Reading a nanobody interface on Gar1

A phenylalanine sat in the middle of the site, on a strand it shared with an isoleucine and an arginine. The target was the H/ACA RNA-protein complex protein Gar1 from Methanomassiliicoccales, and the binder was a nanobody. All structures and binding effects described here were predicted by computation, and none was measured in a laboratory.

The target sequence was: MPYGLVVLVEYLGVVETVSGEGRFVVKAESTPNVNDQIFNEKGTTIGIVKRIFGPVEGPYVTVSSQNGPVSGDLIGKKVFFRGESKHGKDKRRH

The starting nanobody was: QVQLVESGGGMVQPGGSLRLSCAASGFTLSSYDMAWVRRAPGKGPEWVSTIWYDDGATYYADSVKGRFTISRDNAKNTLYLQMNSLKPEDTALYYCARDDDSTGMGLVDDLAYWGQGTQVTVSS

Predicted complex (target, then binder):
Amino acid sequence: MPYGLVVLVEYLGVVETVSGEGRFVVKAESTPNVNDQIFNEKGTTIGIVKRIFGPVEGPYVTVSSQNGPVSGDLIGKKVFFRGESKHGKDKRRH
Amino acid sequence: QVQLVESGGGMVQPGGSLRLSCAASGFTLSSYDMAWVRRAPGKGPEWVSTIWYDDGATYYADSVKGRFTISRDNAKNTLYLQMNSLKPEDTALYYCARDDDSTGMGLVDDLAYWGQGTQVTVSS
């Protein structure tokens, strides 16, 4: 398996908070697109981007969980998104 | 019809406190993420704080953390910003804004509804 071919998965940031509505919030170091899939370090899909808010640099990203209730154990974990052509911008969800 | 009306601004010395209010009408405030944004003289809008609609989680710009507190009173349909330990660099026109969930893009440049703002002036 070619380890250098993880170009489809890009570092987003660290989970900062978890909500009781099955959502979590990431303090991001990149800006994804709404509806981008979010993955854990194992590459498992754990949610979908629902909102991007705050400052233009270092935004917060709200993720809706795909795996039911969200555990506080997620706080502090690194999460990732697909950084295909350009943050998924060219897909635009047409 | 959606309206947001800010109040509570004024002139205060450095180290002072103010509490801003934002009266919402035409919608249920607790059904939307709400933000405070400020615009200093000669500058563009700067995000200050956000409160999530569902669980009330709060977020702050680094420049105001520990000094400002966003809150809401759902019975009064009113958003608040408590501002403590004010500095001259906090001088700005302060707006409350509703984050329009339909687009999912709530960065400061993309907020859909704004009030007319309330002026805060911090000077010695």

Residues were numbered sequentially along each chain, without an antibody numbering scheme, and every edit was made in the binder. At the start, the binder's Thr50, Trp52 and Tyr59 in CDR2 and Leu107 in CDR3 gathered around target Phe53. Binder Asp33 in CDR1 formed a salt bridge with target Arg51, and the CDR3 backbone made hydrogen bonds to the backbone of target Ile52 and Gly54. Each candidate was built from and compared with the current lead, the best design up to that point.

The first candidate changed Leu107 to Asn, replacing a side chain that lay against target Ile52, Phe53 and Pro59. Computed binding went down sharply, and the nanobody could not be placed with confidence. Asparagine is about the size of leucine but polar, so it probably suited this greasy patch poorly.

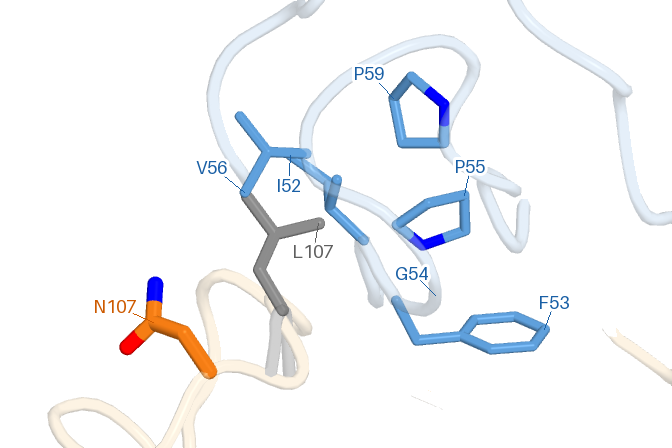
Leu107 to Asn, laid onto the earlier pose, with the old side chain in gray, the new one in orange and target residues including Ile52, Phe53 and Pro59 in blue. Here and below, any dashes link polar atoms that lie close in one sampled model; the discussion ignores those that don't recur across predictions.

The next candidate combined Thr50 to Ile with Tyr59 to Arg. Both old residues touched target Phe53, and the tyrosine also reached target Val25. The calculation strongly disfavored the pair, and no reliable pose emerged. Putting a charge against two hydrophobic residues may have been costly, though the isoleucine could also have contributed.

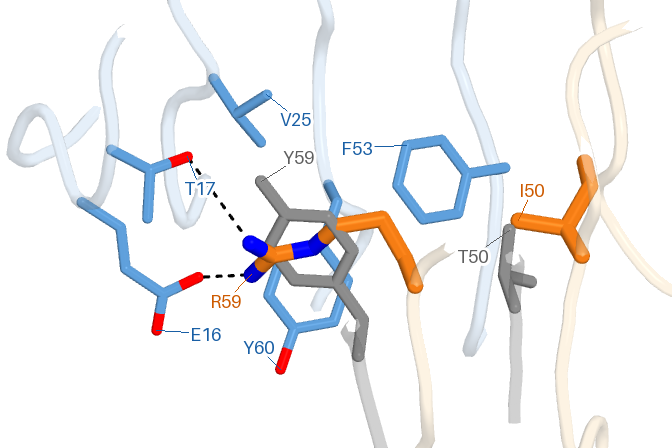
Tyr59 to Arg and Thr50 to Ile, with target Val25, Phe53 and Tyr60.

Thr50 to Leu came with Leu107 to Tyr, enlarging two neighbors of target Phe53. Predicted affinity was lower. The binding geometry was uncertain, so crowding around the target's ring was only a possible explanation.

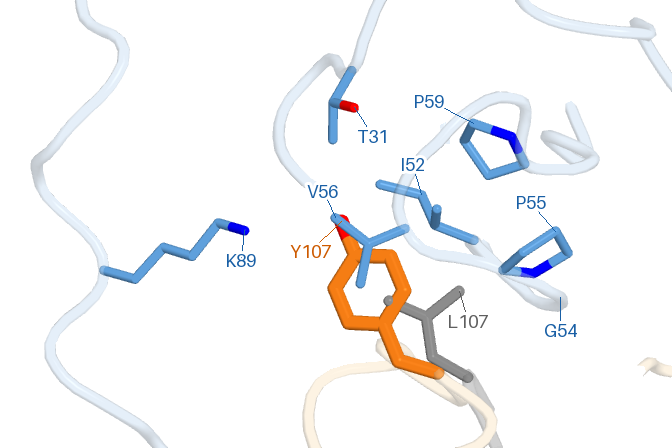
Leu107 to Tyr, with target Ile52, Pro55 and Pro59.

Gly104 to Ser added a small side chain to a CDR3 residue whose backbone hydrogen-bonded to that of target Ile52. Computed binding was essentially unchanged, and the starting design remained the current lead. The serine kept no steady contact with the target, which suggested that this particular hydrogen bond was dispensable.

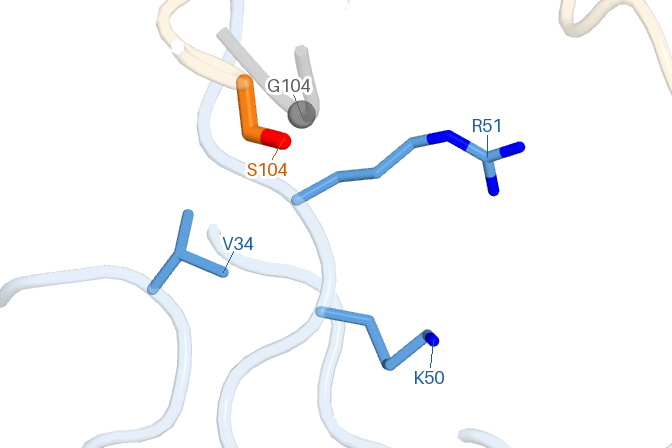
Gly104 to Ser, with target Val34, Lys50 and Arg51.

Trp52 to Phe shrank an aromatic side chain that rested on target Arg23, Val25, Phe53 and Thr62. The modelled interface improved, and this candidate became the current lead. The new phenylalanine lay against target Arg51 and Phe53, while binder Asp54 gained a salt bridge to that arginine. The smaller ring probably let CDR2 settle where the charges could pair, even though the ring itself covered less of the target.

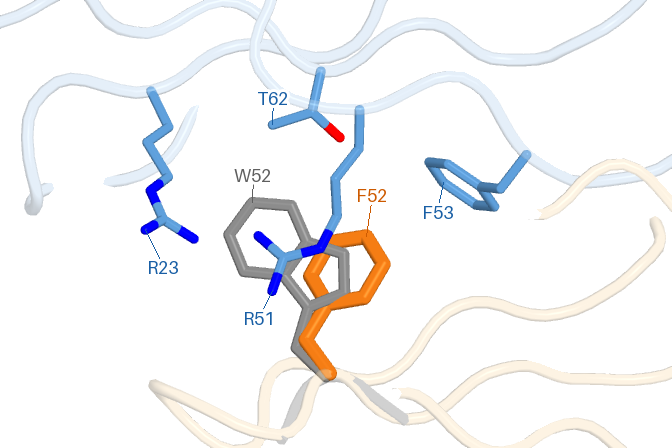
Trp52 to Phe, with the old binder laid onto the new pose beside target Arg23, Arg51, Phe53 and Thr62.

Tyr53 to Ile in CDR2 was paired with Asp110 to Gly in CDR3. In the current lead, the tyrosine only grazed target Arg51, while the aspartate formed a salt bridge with target Arg92. The result was a predicted loss. Neither replacement held a steady contact, and the missing salt bridge was a plausible cause, although the edits were not tested separately.

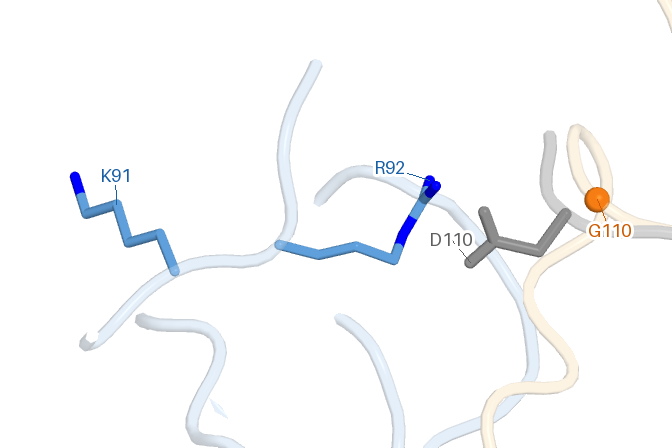
Asp110 to Gly, with target Lys91 and Arg92.

Met105 to Arg and Gly106 to Met altered adjacent CDR3 positions. The old methionine touched target Val34, Ile52 and Lys91, and the glycine made a backbone hydrogen bond to target Ile52. Computed binding went up, and both edits were carried forward. Binder Arg105 only brushed target Asn33, Val34 and Ile52, whereas Met106 kept the backbone bond and added contact with target Phe53. Extra hydrophobic cover for that ring may have helped, but the gain belonged to the pair.

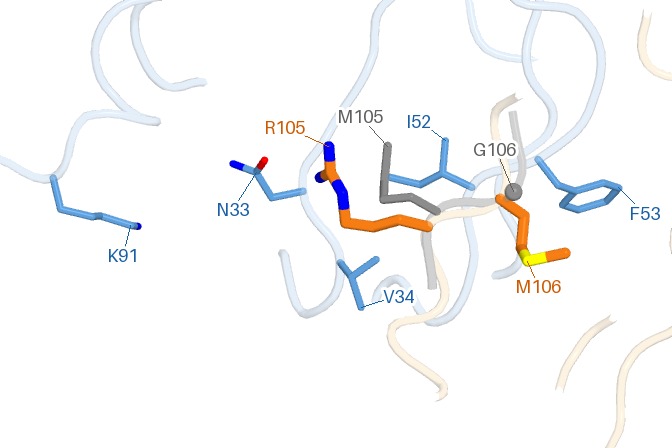
Gly106 to Met and Met105 to Arg, with target Asn33, Val34, Ile52 and Phe53.

Phe52 to Trp was then combined with Leu107 to Val. The phenylalanine had contacted target Arg51 and Phe53, and the leucine target Ile52 and Phe53. This candidate was disfavored by the calculation. Both replacements kept those partners, and the valine added target Val56, so the contacts alone did not explain the result. It did agree with the earlier preference for the smaller ring at binder position 52.

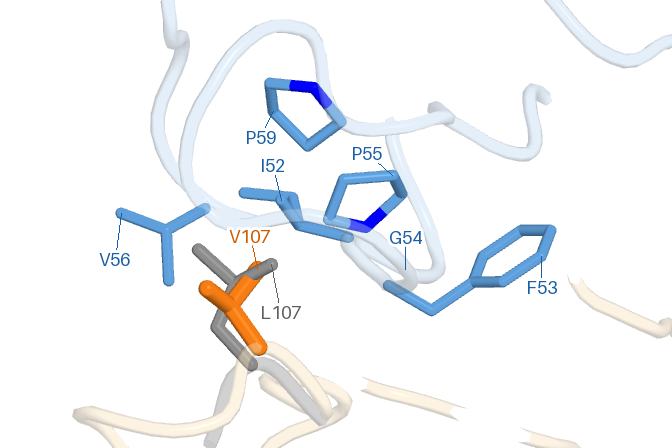
Leu107 to Val, with target Ile52, Phe53 and Val56.

Another candidate carried Asp54 to Tyr and Gly104 to Val. By now the aspartate formed salt bridges with both target Arg23 and Arg51, and the glycine still bonded to the backbone of target Ile52. Predicted affinity was much lower. The tyrosine found no stable partner, and the valine met target Val34 but lost the backbone bond. New CDR3 contacts with target Gly54, Val56 and Pro59 did not compensate. Losing the salt bridges probably mattered, and the valine may also have distorted its loop.

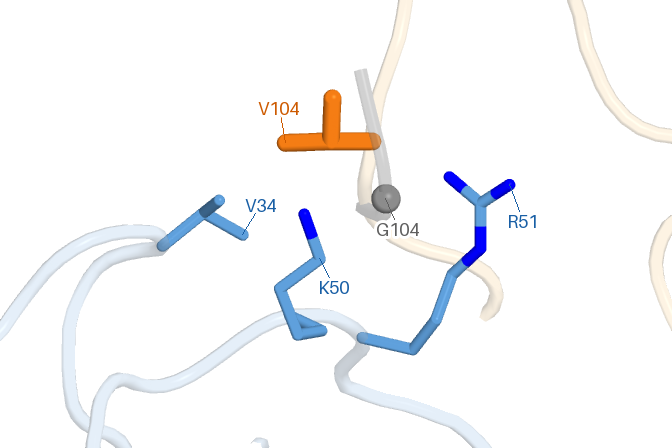
Gly104 to Val, with target Val34, Lys50 and Arg51.

Arg105 to Gly removed a side chain that made only glancing contact with target Asn33, Val34 and Ile52. A large predicted loss followed. The glycine scarcely reached target Ile52, while binder Val108 gained a backbone bond to target Gly54 and binder Asp109 met target Val56. The contacts did not account for so large an effect. Glycine may have made the loop too flexible, or the arginine's charge may have mattered at a distance.

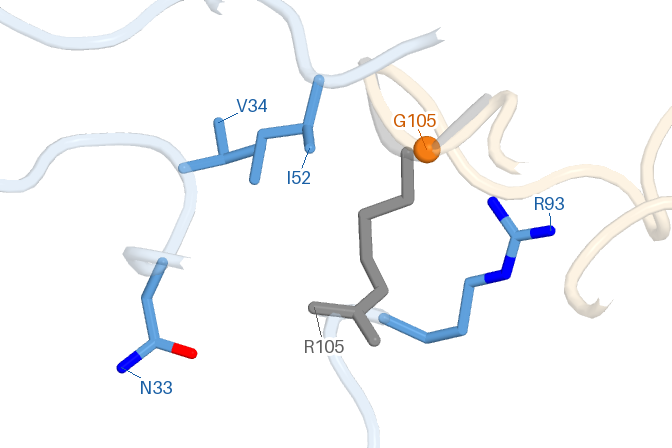
Arg105 to Gly, with target Asn33, Val34 and Ile52.

Phe52 to Met and Gly104 to Thr changed the ring lying on target Arg51 and Phe53 and the glycine bonded to target Ile52. The modelled interface deteriorated badly. Yet the methionine kept both partners, and the threonine kept the backbone bond while adding target Val34. The contacts offered no clear cause, though a flexible chain might have fitted less snugly than a flat ring, or a branched residue might have strained CDR3.

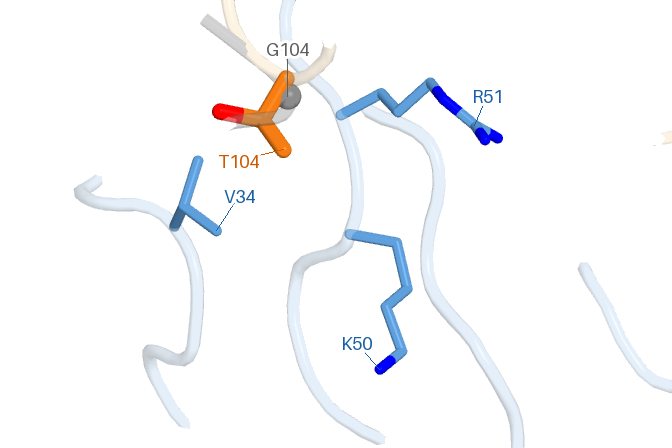
Gly104 to Thr, with target Val34, Lys50 and Arg51.

Asp33 to Lys was tried alongside Phe52 to Tyr. The aspartate had paired with target Arg51, and the phenylalanine had touched both that arginine and target Phe53. Computed binding fell steeply, leaving no trustworthy pose. A lysine facing an arginine would turn attraction into repulsion, which was a likely cause, although the tyrosine's added hydroxyl could not be ruled out.

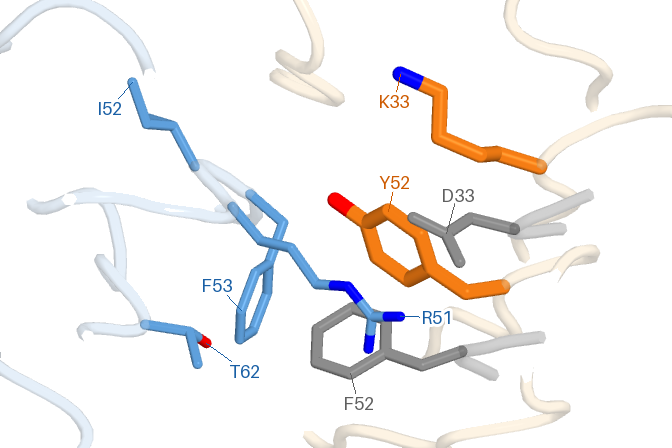
Phe52 to Tyr and Asp33 to Lys, with target Arg51, Phe53 and Thr62.

Asp99 to Pro and Met106 to Leu both fell in CDR3. The aspartate had no lasting target contact, while the methionine touched target Phe53 and bonded to the backbone of target Ile52. Predicted affinity was higher, and both edits entered the current lead. The leucine preserved those interactions and also reached target Arg51, and binder Phe52 gained contact with target Thr62. Leucine may have filled the space better, while the proline, still without a steady partner, may have stiffened the loop.

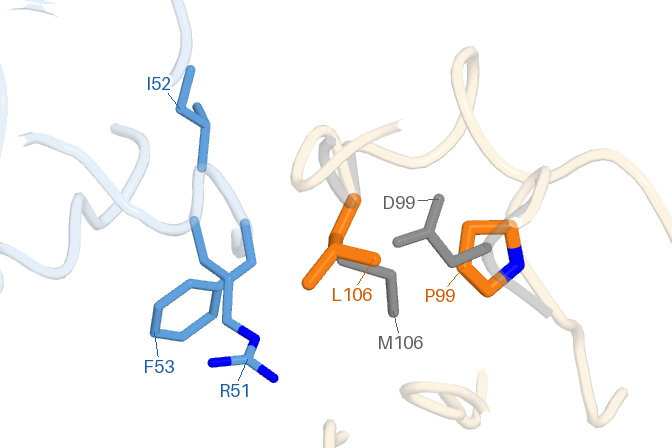
Met106 to Leu and Asp99 to Pro, with target Arg51, Ile52 and Phe53.

Thr50 to Tyr was combined with Gly104 to Val. The threonine now only skimmed target Phe53, and the glycine retained its backbone bond to target Ile52. The calculation heavily disfavored this candidate. The tyrosine pressed against target Phe53, and the valine again traded the backbone bond for contact with target Val34. Since serine had lost that bond without a predicted penalty, added bulk at one or both positions seemed the likelier problem.

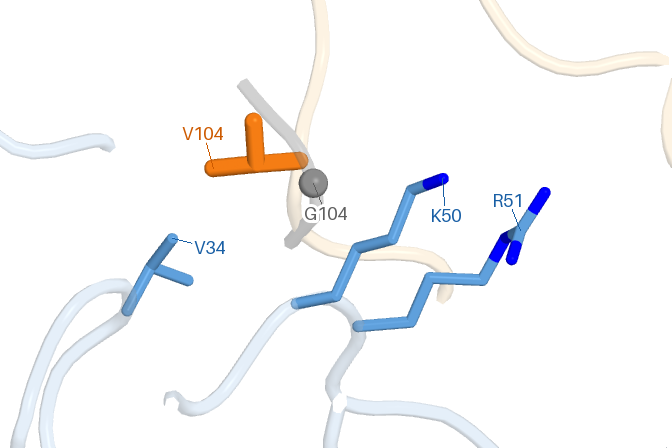
Gly104 to Val, shown near target Val34, Lys50 and Arg51.

Asp54 to Ala and Tyr59 to Met replaced the acid that paired with target Arg23 and Arg51 and the ring that covered target Val25 and Phe53. Computed binding dropped a long way. The methionine retained both partners, but the alanine had none, and binder Phe52 lost target Thr62. Target Glu16 gained a salt bridge with binder Lys65 but also lay near the like charge of binder Asp62. The lost arginine pairings were the simplest explanation, though not an isolated one.

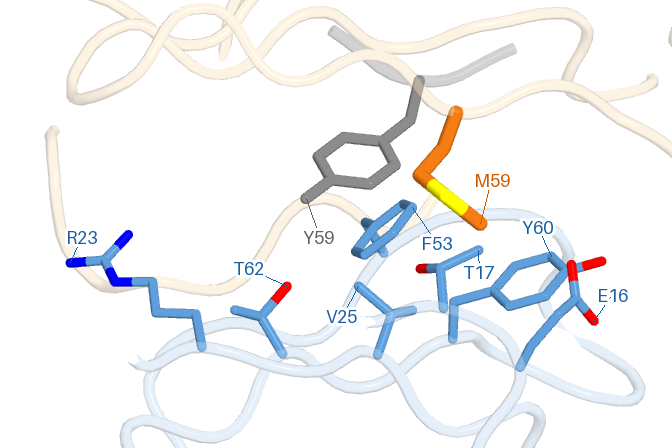
Tyr59 to Met, with target Glu16, Val25 and Phe53.

Phe52 to Ile was tested alone, at a position then touching target Arg51, Phe53 and Thr62. The modelled interface deteriorated. Isoleucine kept the first two partners but not the threonine. Hydrophobicity alone was apparently not enough, and the reach and flat face of phenylalanine probably fitted this spot better.

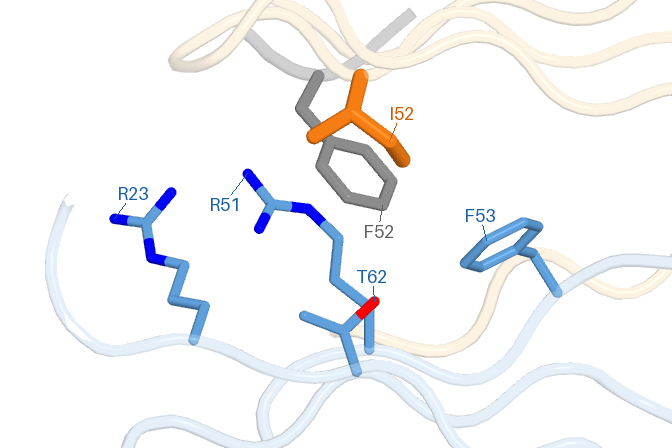
Phe52 to Ile, with target Arg51, Phe53 and Thr62.

Asp54 to Tyr and Asp55 to Tyr exchanged two CDR2 acids for aromatic rings. Both had formed salt bridges with target Arg23, and the first also with target Arg51. Predicted affinity went down. Binder Tyr54 lay against target Arg23 and binder Tyr55 against target Glu21, while binder Phe52 lost target Thr62. The new packing probably repaid only part of what the charge pairs had provided.

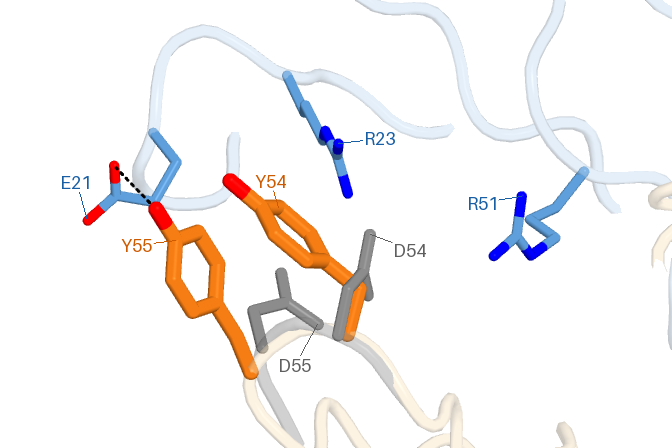
Asp54 to Tyr and Asp55 to Tyr, with target Glu21, Arg23 and Arg51.

Tyr53 to Arg came with Tyr59 to Leu. The first tyrosine lightly touched target Arg51, and the second rested on target Val25 and Phe53. The predicted loss was large. The new arginine sat near the like charge of target Arg51, the leucine no longer reached target Val25, and binder Asp62 came close to target Glu16. Repulsion and thinner packing plausibly outweighed added CDR3 contacts with target Gly54 and Pro59.

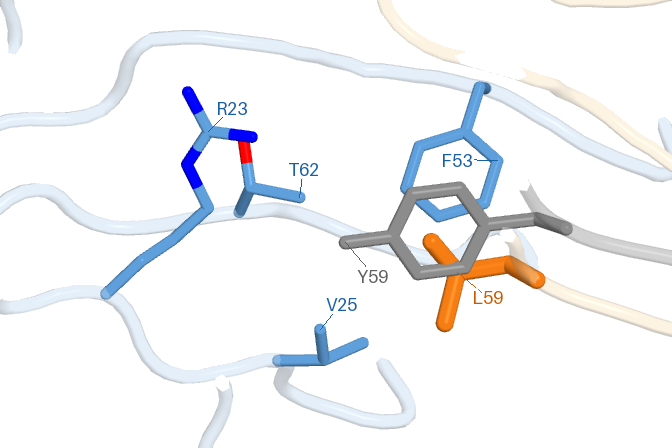
Tyr59 to Leu, with target Val25, Phe53 and Thr62.

Phe52 to Thr and Asp54 to Lys changed the ring against target Arg51, Phe53 and Thr62 and the acid paired with target Arg23 and Arg51. Computed binding was far weaker. The threonine kept only target Phe53, and the lysine just grazed target Glu21. Binder Asp55 also lost its salt bridge, and binder Leu106 lost target Arg51. Despite some new packing nearby, shrinking the ring and reversing the charge together appeared to loosen the hold on both arginines.

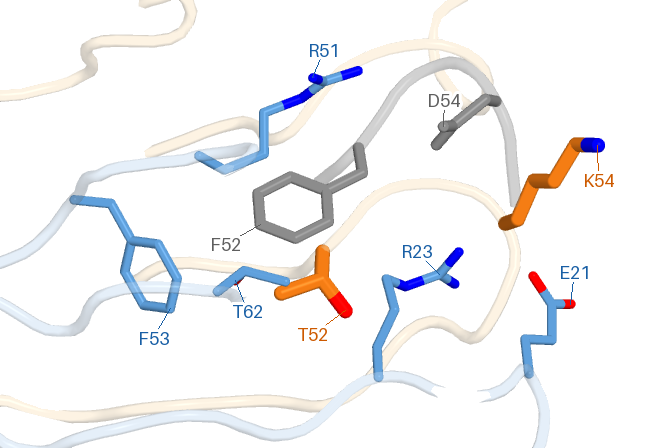
Phe52 to Thr and Asp54 to Lys, with target Glu21, Arg23, Arg51 and Phe53.

The best design overall was the current lead produced by Asp99 to Pro and Met106 to Leu. Relative to the start, it carried Trp52 to Phe, Asp99 to Pro, Met105 to Arg and Gly106 to Leu. Its computed binding was far better than that of the start, and its interface was predicted with confidence.

Its sequence was: QVQLVESGGGMVQPGGSLRLSCAASGFTLSSYDMAWVRRAPGKGPEWVSTIFYDDGATYYADSVKGRFTISRDNAKNTLYLQMNSLKPEDTALYYCARPDDSTGRLLVDDLAYWGQGTQVTVSS

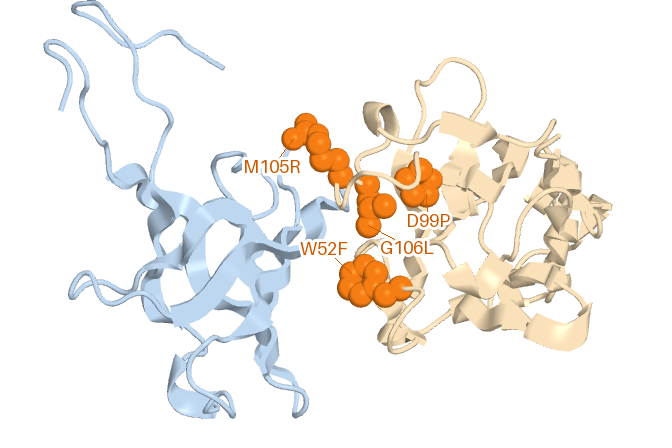
The whole final complex, with the target in pale blue, the binder in pale orange and the side chains that differ from the start as orange spheres.

The predictions favored a binder that enclosed target Phe53 in hydrophobic side chains of closely matched size. In the binder, that meant Phe52, Tyr59, Leu106 and Leu107, supported by framework Trp47. The evidence was cleanest at position 52, where phenylalanine was preferred to both tryptophan and isoleucine in single edits, and at position 107, where polar asparagine brought a large predicted loss. Every candidate that enlarged binder Thr50 was disfavored, although each carried a second edit.

Beside that hydrophobic center, the predictions favored acids facing target Arg23 and Arg51, supplied by binder Asp33, Asp54 and Asp55. Candidates that removed these acids or put positive charge at binder positions 33, 53 or 54 all had lower predicted affinity, again always with edits in pairs.

Along target Ile52, the favored CDR3 made backbone hydrogen bonds and kept a small residue at position 104, where serine was tolerated and branched valine or threonine appeared only in strongly disfavored pairs. It also carried Pro99 and Arg105, neither of which pressed on the target. Glycine in place of that arginine was among the clearest things to avoid, showing that a residue with little contact could still matter greatly to computed binding.